A phenylalanine in a loop near the C-terminal end of the target sequence is the most distinctive residue of this site on tetrapod mitochondrial cardiolipin hydrolase. The starting design, a helical minibinder of 74 residues, gathers several side chains around it. All structures and binding effects described here come from computation, and none has been measured at the bench.

Target sequence: MLLWGRWKLAAGLAGLALSLELFYRYMRRRKPLREVLFFPVPVTCIEPVLSPMKQCSCPLPHTDSAFSRLLVQLLGAQRSLELCVFTFSSPSLARALLILHRRDVRVRVITDNDYMAAPGSQIGPLRSAGVAVRHDQSSGYMHHKFAVVDGTVVLTGSLNWTVQAFQSNKENILITDDTVIVKAYQKEFERLWEEYDPATYNFFPEKENK

Starting binder: MMTRRQRERQLRLHARVALDAPNHPEFEEFQRYLREVAPGLVTEEILDDIDKLGGNPEAQEILREVFREILRAR

In silico complex, binder last:
Amino acid sequence: MLLWGRWKLAAGLAGLALSLELFYRYMRRRKPLREVLFFPVPVTCIEPVLSPMKQCSCPLPHTDSAFSRLLVQLLGAQRSLELCVFTFSSPSLARALLILHRRDVRVRVITDNDYMAAPGSQIGPLRSAGVAVRHDQSSGYMHHKFAVVDGTVVLTGSLNWTVQAFQSNKENILITDDTVIVKAYQKEFERLWEEYDPATYNFFPEKENK
Amino acid sequence: MMTRRQRERQLRLHARVALDAPNHPEFEEFQRYLREVAPGLVTEEILDDIDKLGGNPEAQEILREVFREILRAR
């Protein structure tokens, strides 16, 4: 009787210890996302990332690069993508946003007013497809280069969304899911989105009060 | 005092905002402003902006017609 009772207690404590260990290991498995991408990168085919159901026989290398990794992170969006970008002329990155838009991901883009019509800009095609785009309304530049994915991941750094930037320039992108950092970037996006609302734009400021 | 270049930039900004705001309460007043106050600031470059930048199709068509009218009157 006493040995049997001690055995049951010991088994119960061992079961609890195992459960706590498995829970602890599960919690540790949720490692923070902390990734850094550096540019320039060699030119590679991005069709495996953009159209995974289709085979591609083009002569470009079909290997991973920092650029294909960037595309994977963006295409992982399930609910939302908020983008602030100074210049945007990459057709591949525009195609990624259009894929998200067609999947009913909420895509919102803030860009710079002075450069949104520069040669090769993808802003026009995005707006024509129904992607929500706003731009700054002042003399300063909207010079941010960051994206927030699903309100849980931020990509931020030096990279303009141009072929020059990822094929020729020395650039960096930090990718993180740190909630403090992500919330700060999401809040900055929402502040600018509100500020740049075309519906509240004042065409005739001289009519405003004193 | 705004320079001509500054006024042209402001006009371009106004047009770009208007491309997304066909229901803006000042949209009709902006069209009158283009015709009556600032027709000399309208250039082929602004018309090219409307075609390049996309936006709301209704606003695009309205602004395209206004700019073409002003340019033809020269």

The phenylalanine, F203, forms an aromatic patch with Y201 and F204, met by the binder's first two helices and the loop between them. Helix 3 lies against target M116, A117 and R127. Below, residues numbered above 100 are the target's and all others the binder's. Each mutant is built on and compared with the parent sequence, the best design so far, and its substitutions are carried forward only where stated.

The V17L/E29V/G54H mutant is predicted to bind far less tightly than the parent sequence. In the parent, V17 on helix 1 rests against P198, Y201 and F203, E29 on helix 2 pairs with K207, and loop residue G54 grazes the target. The mutant cannot be placed reliably, so crowding at position 17, a lost salt bridge and reduced loop flexibility are all possible causes.

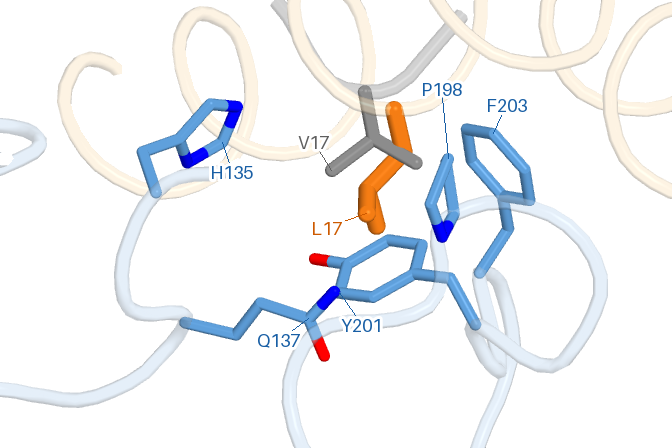
V17L laid onto the parent's pose near P198, Y201 and F203, with the old side chain gray, the new one orange and target residues blue. Each close-up shows one of several predicted models, with close polar atoms joined by dashes; the text counts only contacts that most of the models share.

With L13K, V17F and D49T applied, modelled binding is greatly reduced. On helix 1, K13 adds a hydrogen bond to the Q137 backbone, while F17 reaches H135 and Q137 but leaves F203. Position 49 on helix 3 stays marginal, and binder R9 loses its bond to the S138 backbone. The large ring may fit poorly where valine sat.

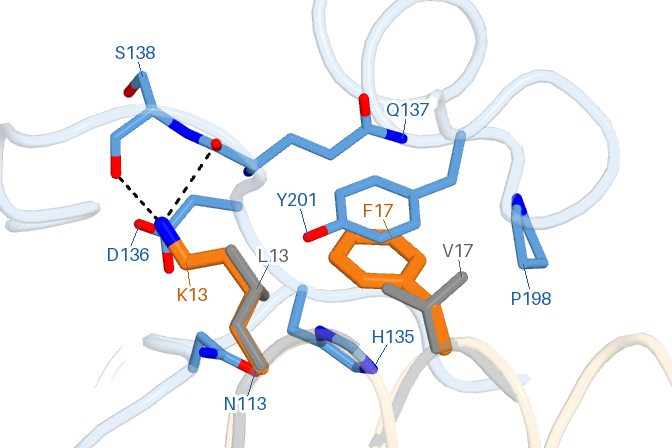
V17F and L13K beside target H135, Q137, P198 and Y201.

The sequence containing E26Q and R74Q binds with about unchanged tightness in the prediction. Loop residue Q26 keeps the glutamate's contacts with F203 and F204 and adds a hydrogen bond to N202, while binder K52 settles against A117. Position 74 makes no lasting contact. The added interactions bring no evident benefit here.

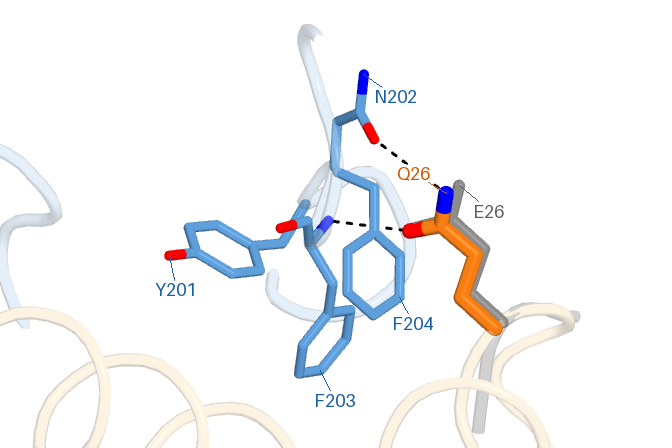
E26Q beside target Y201, N202, F203 and F204.

If E26G, E29Y and K52I are made, binding is expected to be far poorer. No dependable pose emerges. Glycine removes a side chain that lay against F203 and F204, and tyrosine cannot form a salt bridge with K207. Either loss may matter more than that of K52, which only skims the target from helix 3.

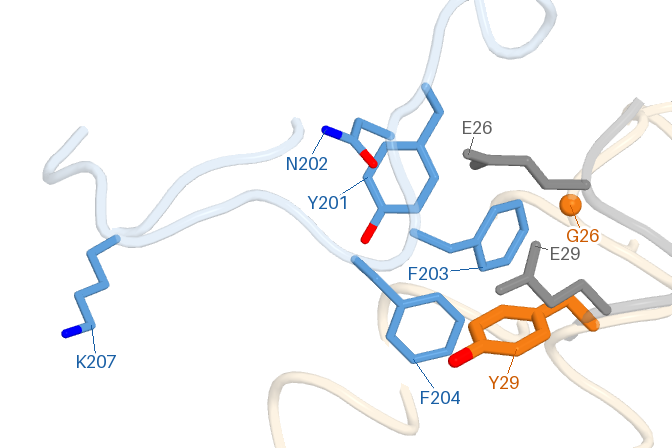
E26G and E29Y with target F203, F204 and K207.

Computed affinity for L13A/R16K shows a large decline from the parent sequence. K16 on helix 1 preserves the arginine's hydrogen bonds to N113 and its contact with M116, but A13 gives up the leucine's packing against Q137 and Y201. Binder R9 also releases S138. Lost nonpolar bulk at position 13 is a plausible cause, though it is not tested separately.

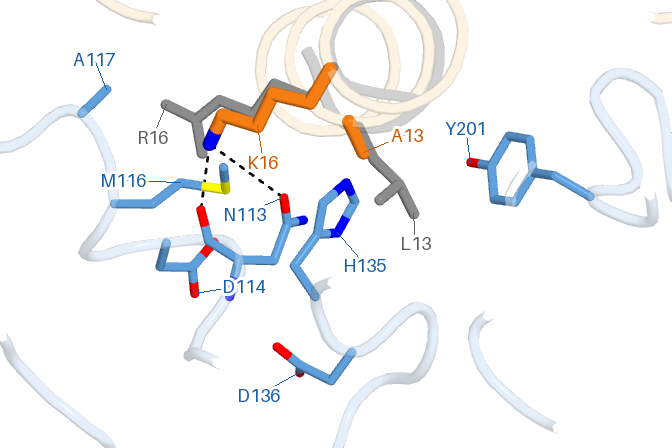
R16K and L13A with target N113, M116, H135 and Y201.

The L13M/R16P/Y33Q mutant is predicted to bind much less tightly than the parent sequence, and its position on the target is uncertain. Proline cannot reproduce the arginine's bonds to N113 and tends to break helices. Glutamine meanwhile removes the helix 2 ring that leaned on F204, so both fold and interface may suffer.

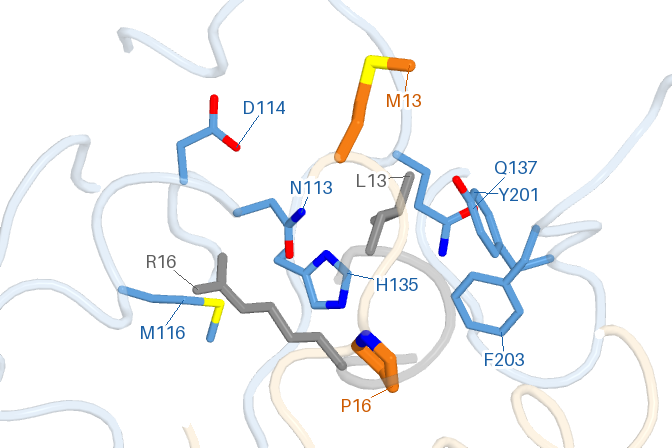
R16P and L13M near target N113, M116, Q137 and Y201.

With H14L, V17Y and H24W applied, predicted binding is sharply reduced. In the parent, H14 on helix 1 hydrogen-bonds to Y201 and the F203 backbone, and loop residue H24 to the backbone of A199 and Y201. The mutant yields no trustworthy complex, perhaps because leucine lacks a polar group and the larger rings need more room.

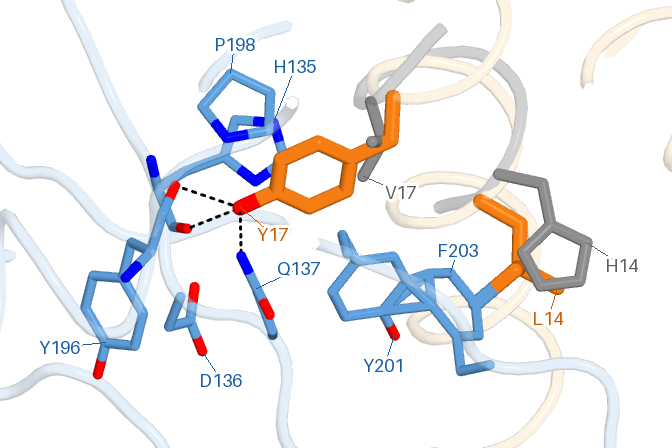
V17Y and H14L near target P198, Y201 and F203.

The sequence containing D20L and E29F is computed to bind far more loosely. D20 on helix 1 pairs with R127 in the parent, as E29 does with K207. Although the new contacts cannot be established, nonpolar side chains would leave both positive charges without these partners.

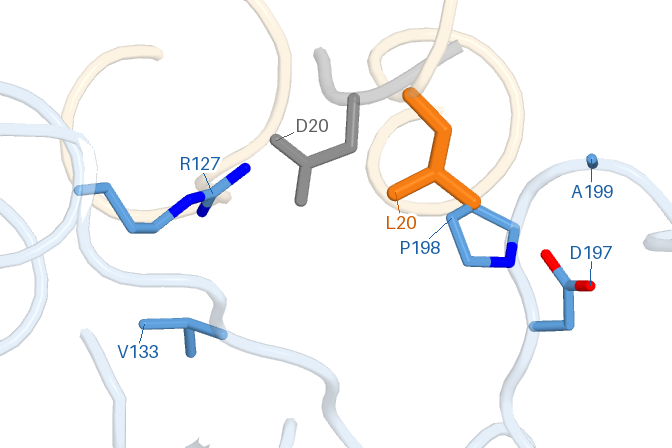
D20L laid onto the parent's pose, with target R127, V133 and P198.

If H14D and E26Q are made, binding is expected to be better, and both enter the parent sequence. D14 keeps a hydrogen bond to Y201 but loses the one to the F203 backbone, and Q26 again reaches N202. Binder Q10 gains a bond to Y201 as L13 leaves that ring, and K52 meets A117. Since E26Q was neutral alongside R74Q, the benefit probably involves D14, alone or with Q26.

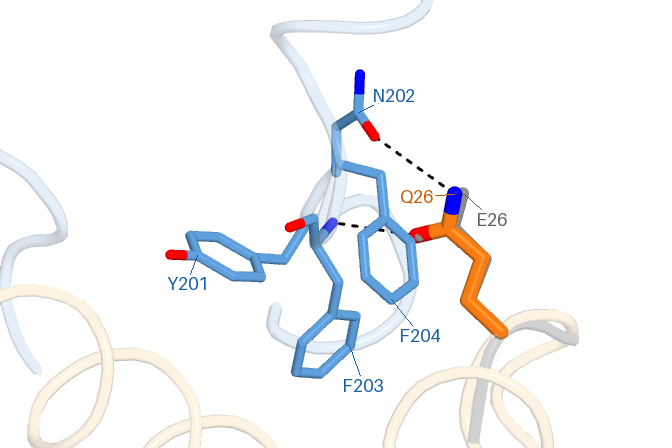
E26Q against the target loop from Y201 to F204.

Computed affinity for L53V shows an improvement over the parent sequence, and the substitution is retained. On helix 3, valine keeps the contact with M116 and the hydrogen bond from its own backbone to R127. It no longer touches A117, whose backbone also loses a bond from binder K52. These losses do not explain the gain, although a compact side chain may sit more comfortably here.

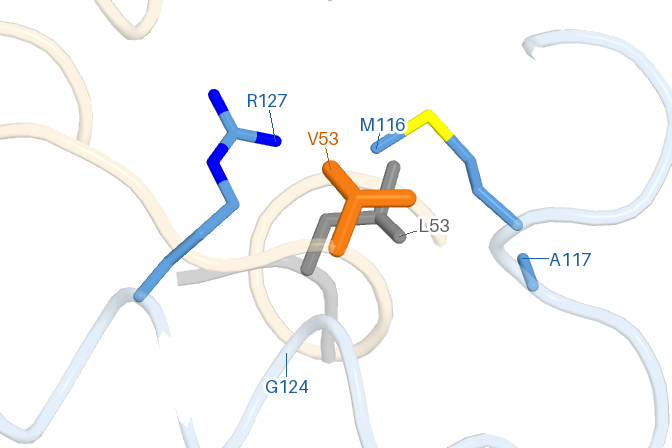
L53V with target M116, A117, G124 and R127.

The N23D/R72A mutant is predicted to bind about as tightly as the parent sequence. Neither loop position 23 nor position 72 on helix 4 engages the target steadily before or after, which is consistent with the neutral result.

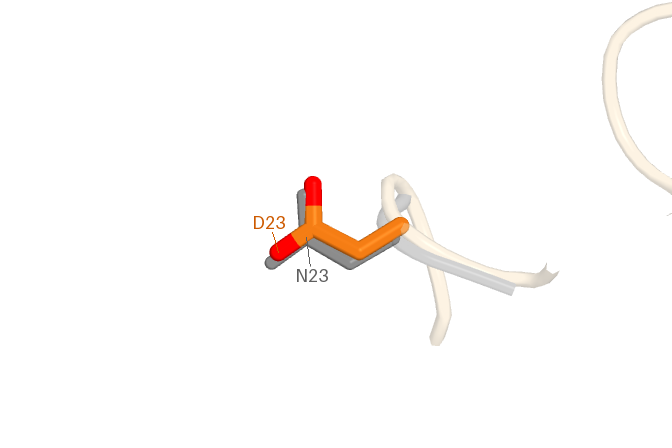
N23D, with no target residue near enough to be drawn.

With Q10K, R16L and H24N applied, modelled binding is enhanced, and all three are carried forward. K10 on helix 1 trades the bond to Y201 for one to the F203 backbone and lies against P205. L16 packs against N113 in place of hydrogen bonding, while its backbone bonds to H135 and binder R12 takes over the N113 backbone. N24 extends the histidine's hydrogen bonding from the backbone of Y201 to those of P198 and A199, a role that suits a small amide. Binder D49 and V53 also close on A117. No single substitution can be given the credit.

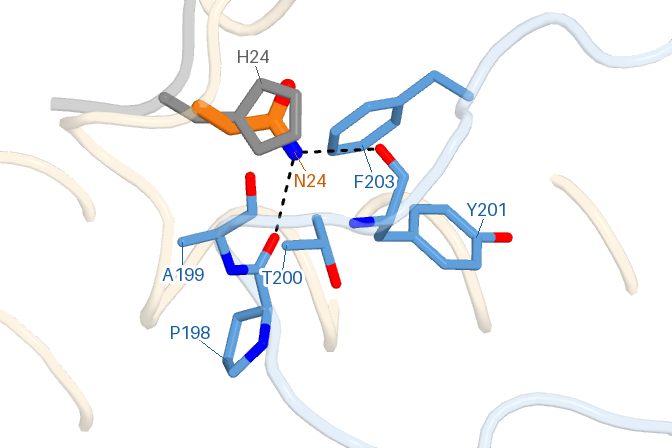
H24N with target P198, A199, Y201 and F203.

The sequence containing N24I binds far more loosely in the prediction. Isoleucine cannot form the asparagine's hydrogen bonds and only brushes F203. The backbone bonds from binder L16 to H135 and G54 to R127 disappear too, suggesting that N24 helps seat the whole binder.

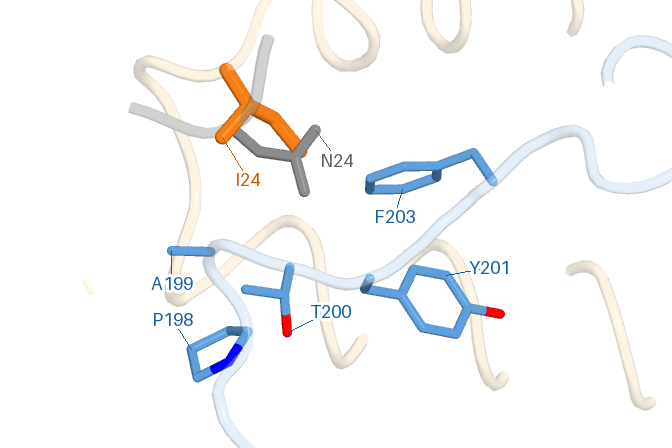
N24I beside target P198, A199, Y201 and F203.

If D14H, Q26R and V53L are made, binding is expected to be much poorer. R26 loses the hydrogen bonds to N202 and F203 and, despite a new salt bridge with E208, brings positive charge close to K207. H14 regains the F203 backbone while binder K10 loses both it and P205. L53 adds contact with I123 but reverses an earlier favorable substitution, so all three may contribute.

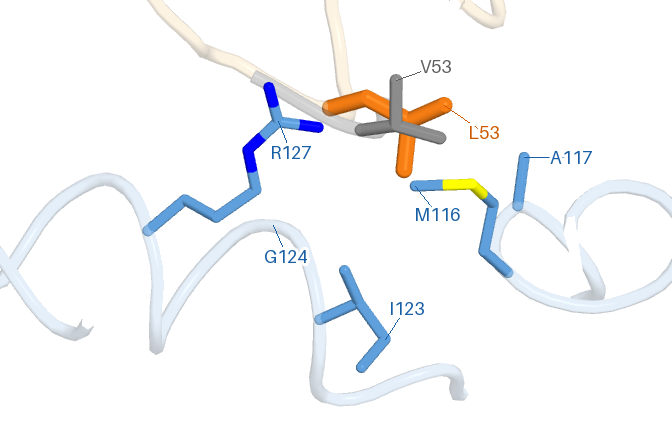
V53L with target M116, A117, I123 and R127.

Computed affinity for D14H/Q26E shows a decline from the parent sequence, milder than that of the preceding mutant. E26 keeps its contacts with F203 and F204 but loses N202. H14 again bonds to the F203 backbone as K10 withdraws from it and from P205, which suggests that these two binder side chains compete.

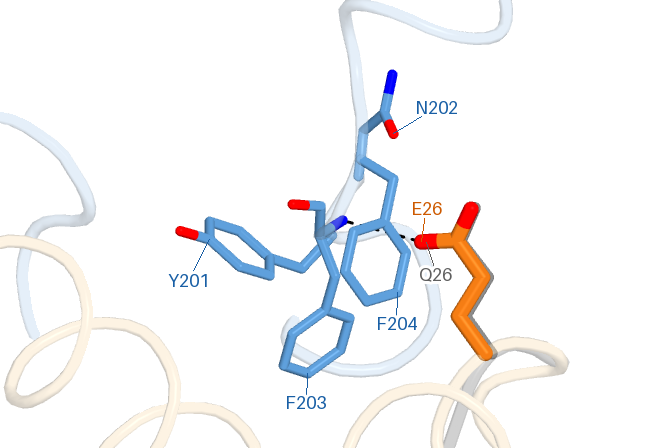
Q26E beside target N202, F203 and F204.

The D14E/A21S mutant is predicted to bind far less tightly than the parent sequence. E14 still touches Y201 and F203 but loses the hydrogen bond to Y201, while loop residue S21 stays against P198. Binder K10 and L16 lose their packing with P205 and N113, respectively. The longer acid may misplace its carboxylate, though a cost from the serine hydroxyl cannot be excluded.

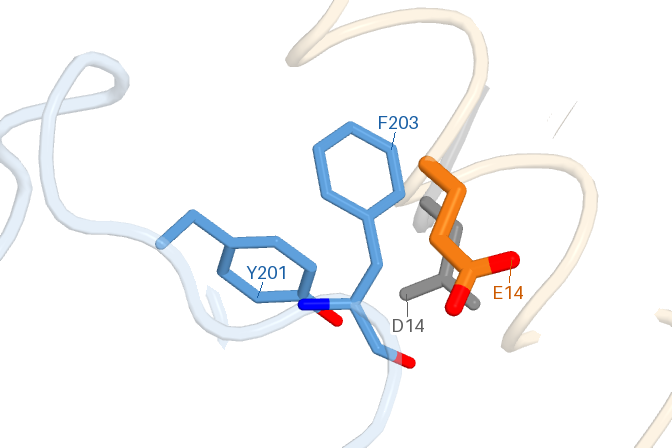
D14E with target Y201 and F203.

With Q26S and V53D applied, modelled binding is greatly reduced. Serine appears too short to keep the glutamine's hydrogen bonds and scarcely reaches F203 and F204. D53 forms a salt bridge with R127 but abandons M116 and A117, and binder L16 and N24 also lose contacts. The new charge pair and a backbone bond between binder G54 and S128 apparently do not compensate.

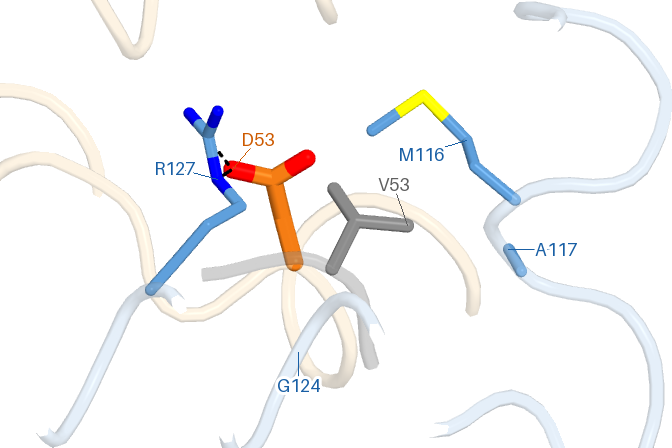
V53D with target M116, A117, G124 and R127.

The best design overall carries Q10K, H14D, R16L, H24N, E26Q and L53V. It is predicted to bind far better than the starting design, and its interface is modelled with confidence.

Final binder: MMTRRQRERKLRLDALVALDAPNNPQFEEFQRYLREVAPGLVTEEILDDIDKVGGNPEAQEILREVFREILRAR

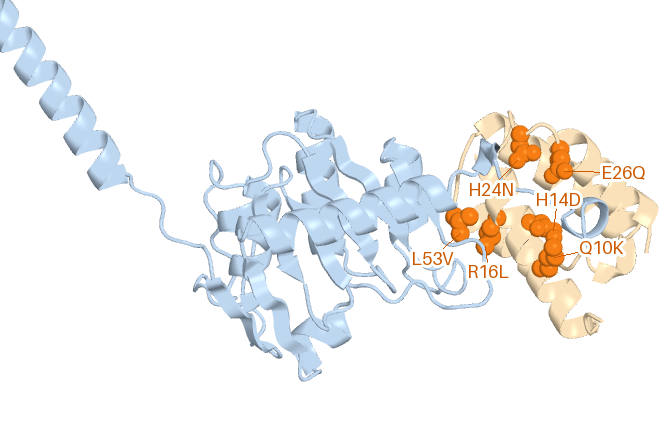
The final complex, with the target pale blue, the binder pale orange and side chains that differ from the start as orange spheres.

The predictions favor a binder that covers the target's P198 to F204 segment with nonpolar contacts and hydrogen-bonds along it through side chains of suitable length. V17, A18, A21, F30 and Y33 supply the packing. Asparagine at position 24 has the most direct support among the polar residues. Aspartate at 14, glutamine at 26 and lysine at 10 are favored in combination with other substitutions, as is leucine at 16. Around this core, the preferred design keeps leucine at 13, aspartate at 20 and a glutamate at 29 facing K207, with a compact valine at 53 against M116 and A117.

The predictions most clearly disfavor isoleucine at 24. On the weaker evidence of combined substitutions, they also disfavor larger residues at 17, alanine at 13, proline at 16, glutamate at 14, arginine or very short side chains at 26, aspartate at 53, and nonpolar replacements for the acids at 20 and 29. New salt bridges do not rescue predicted binding in the mutants that gain them while giving up existing packing or hydrogen bonds.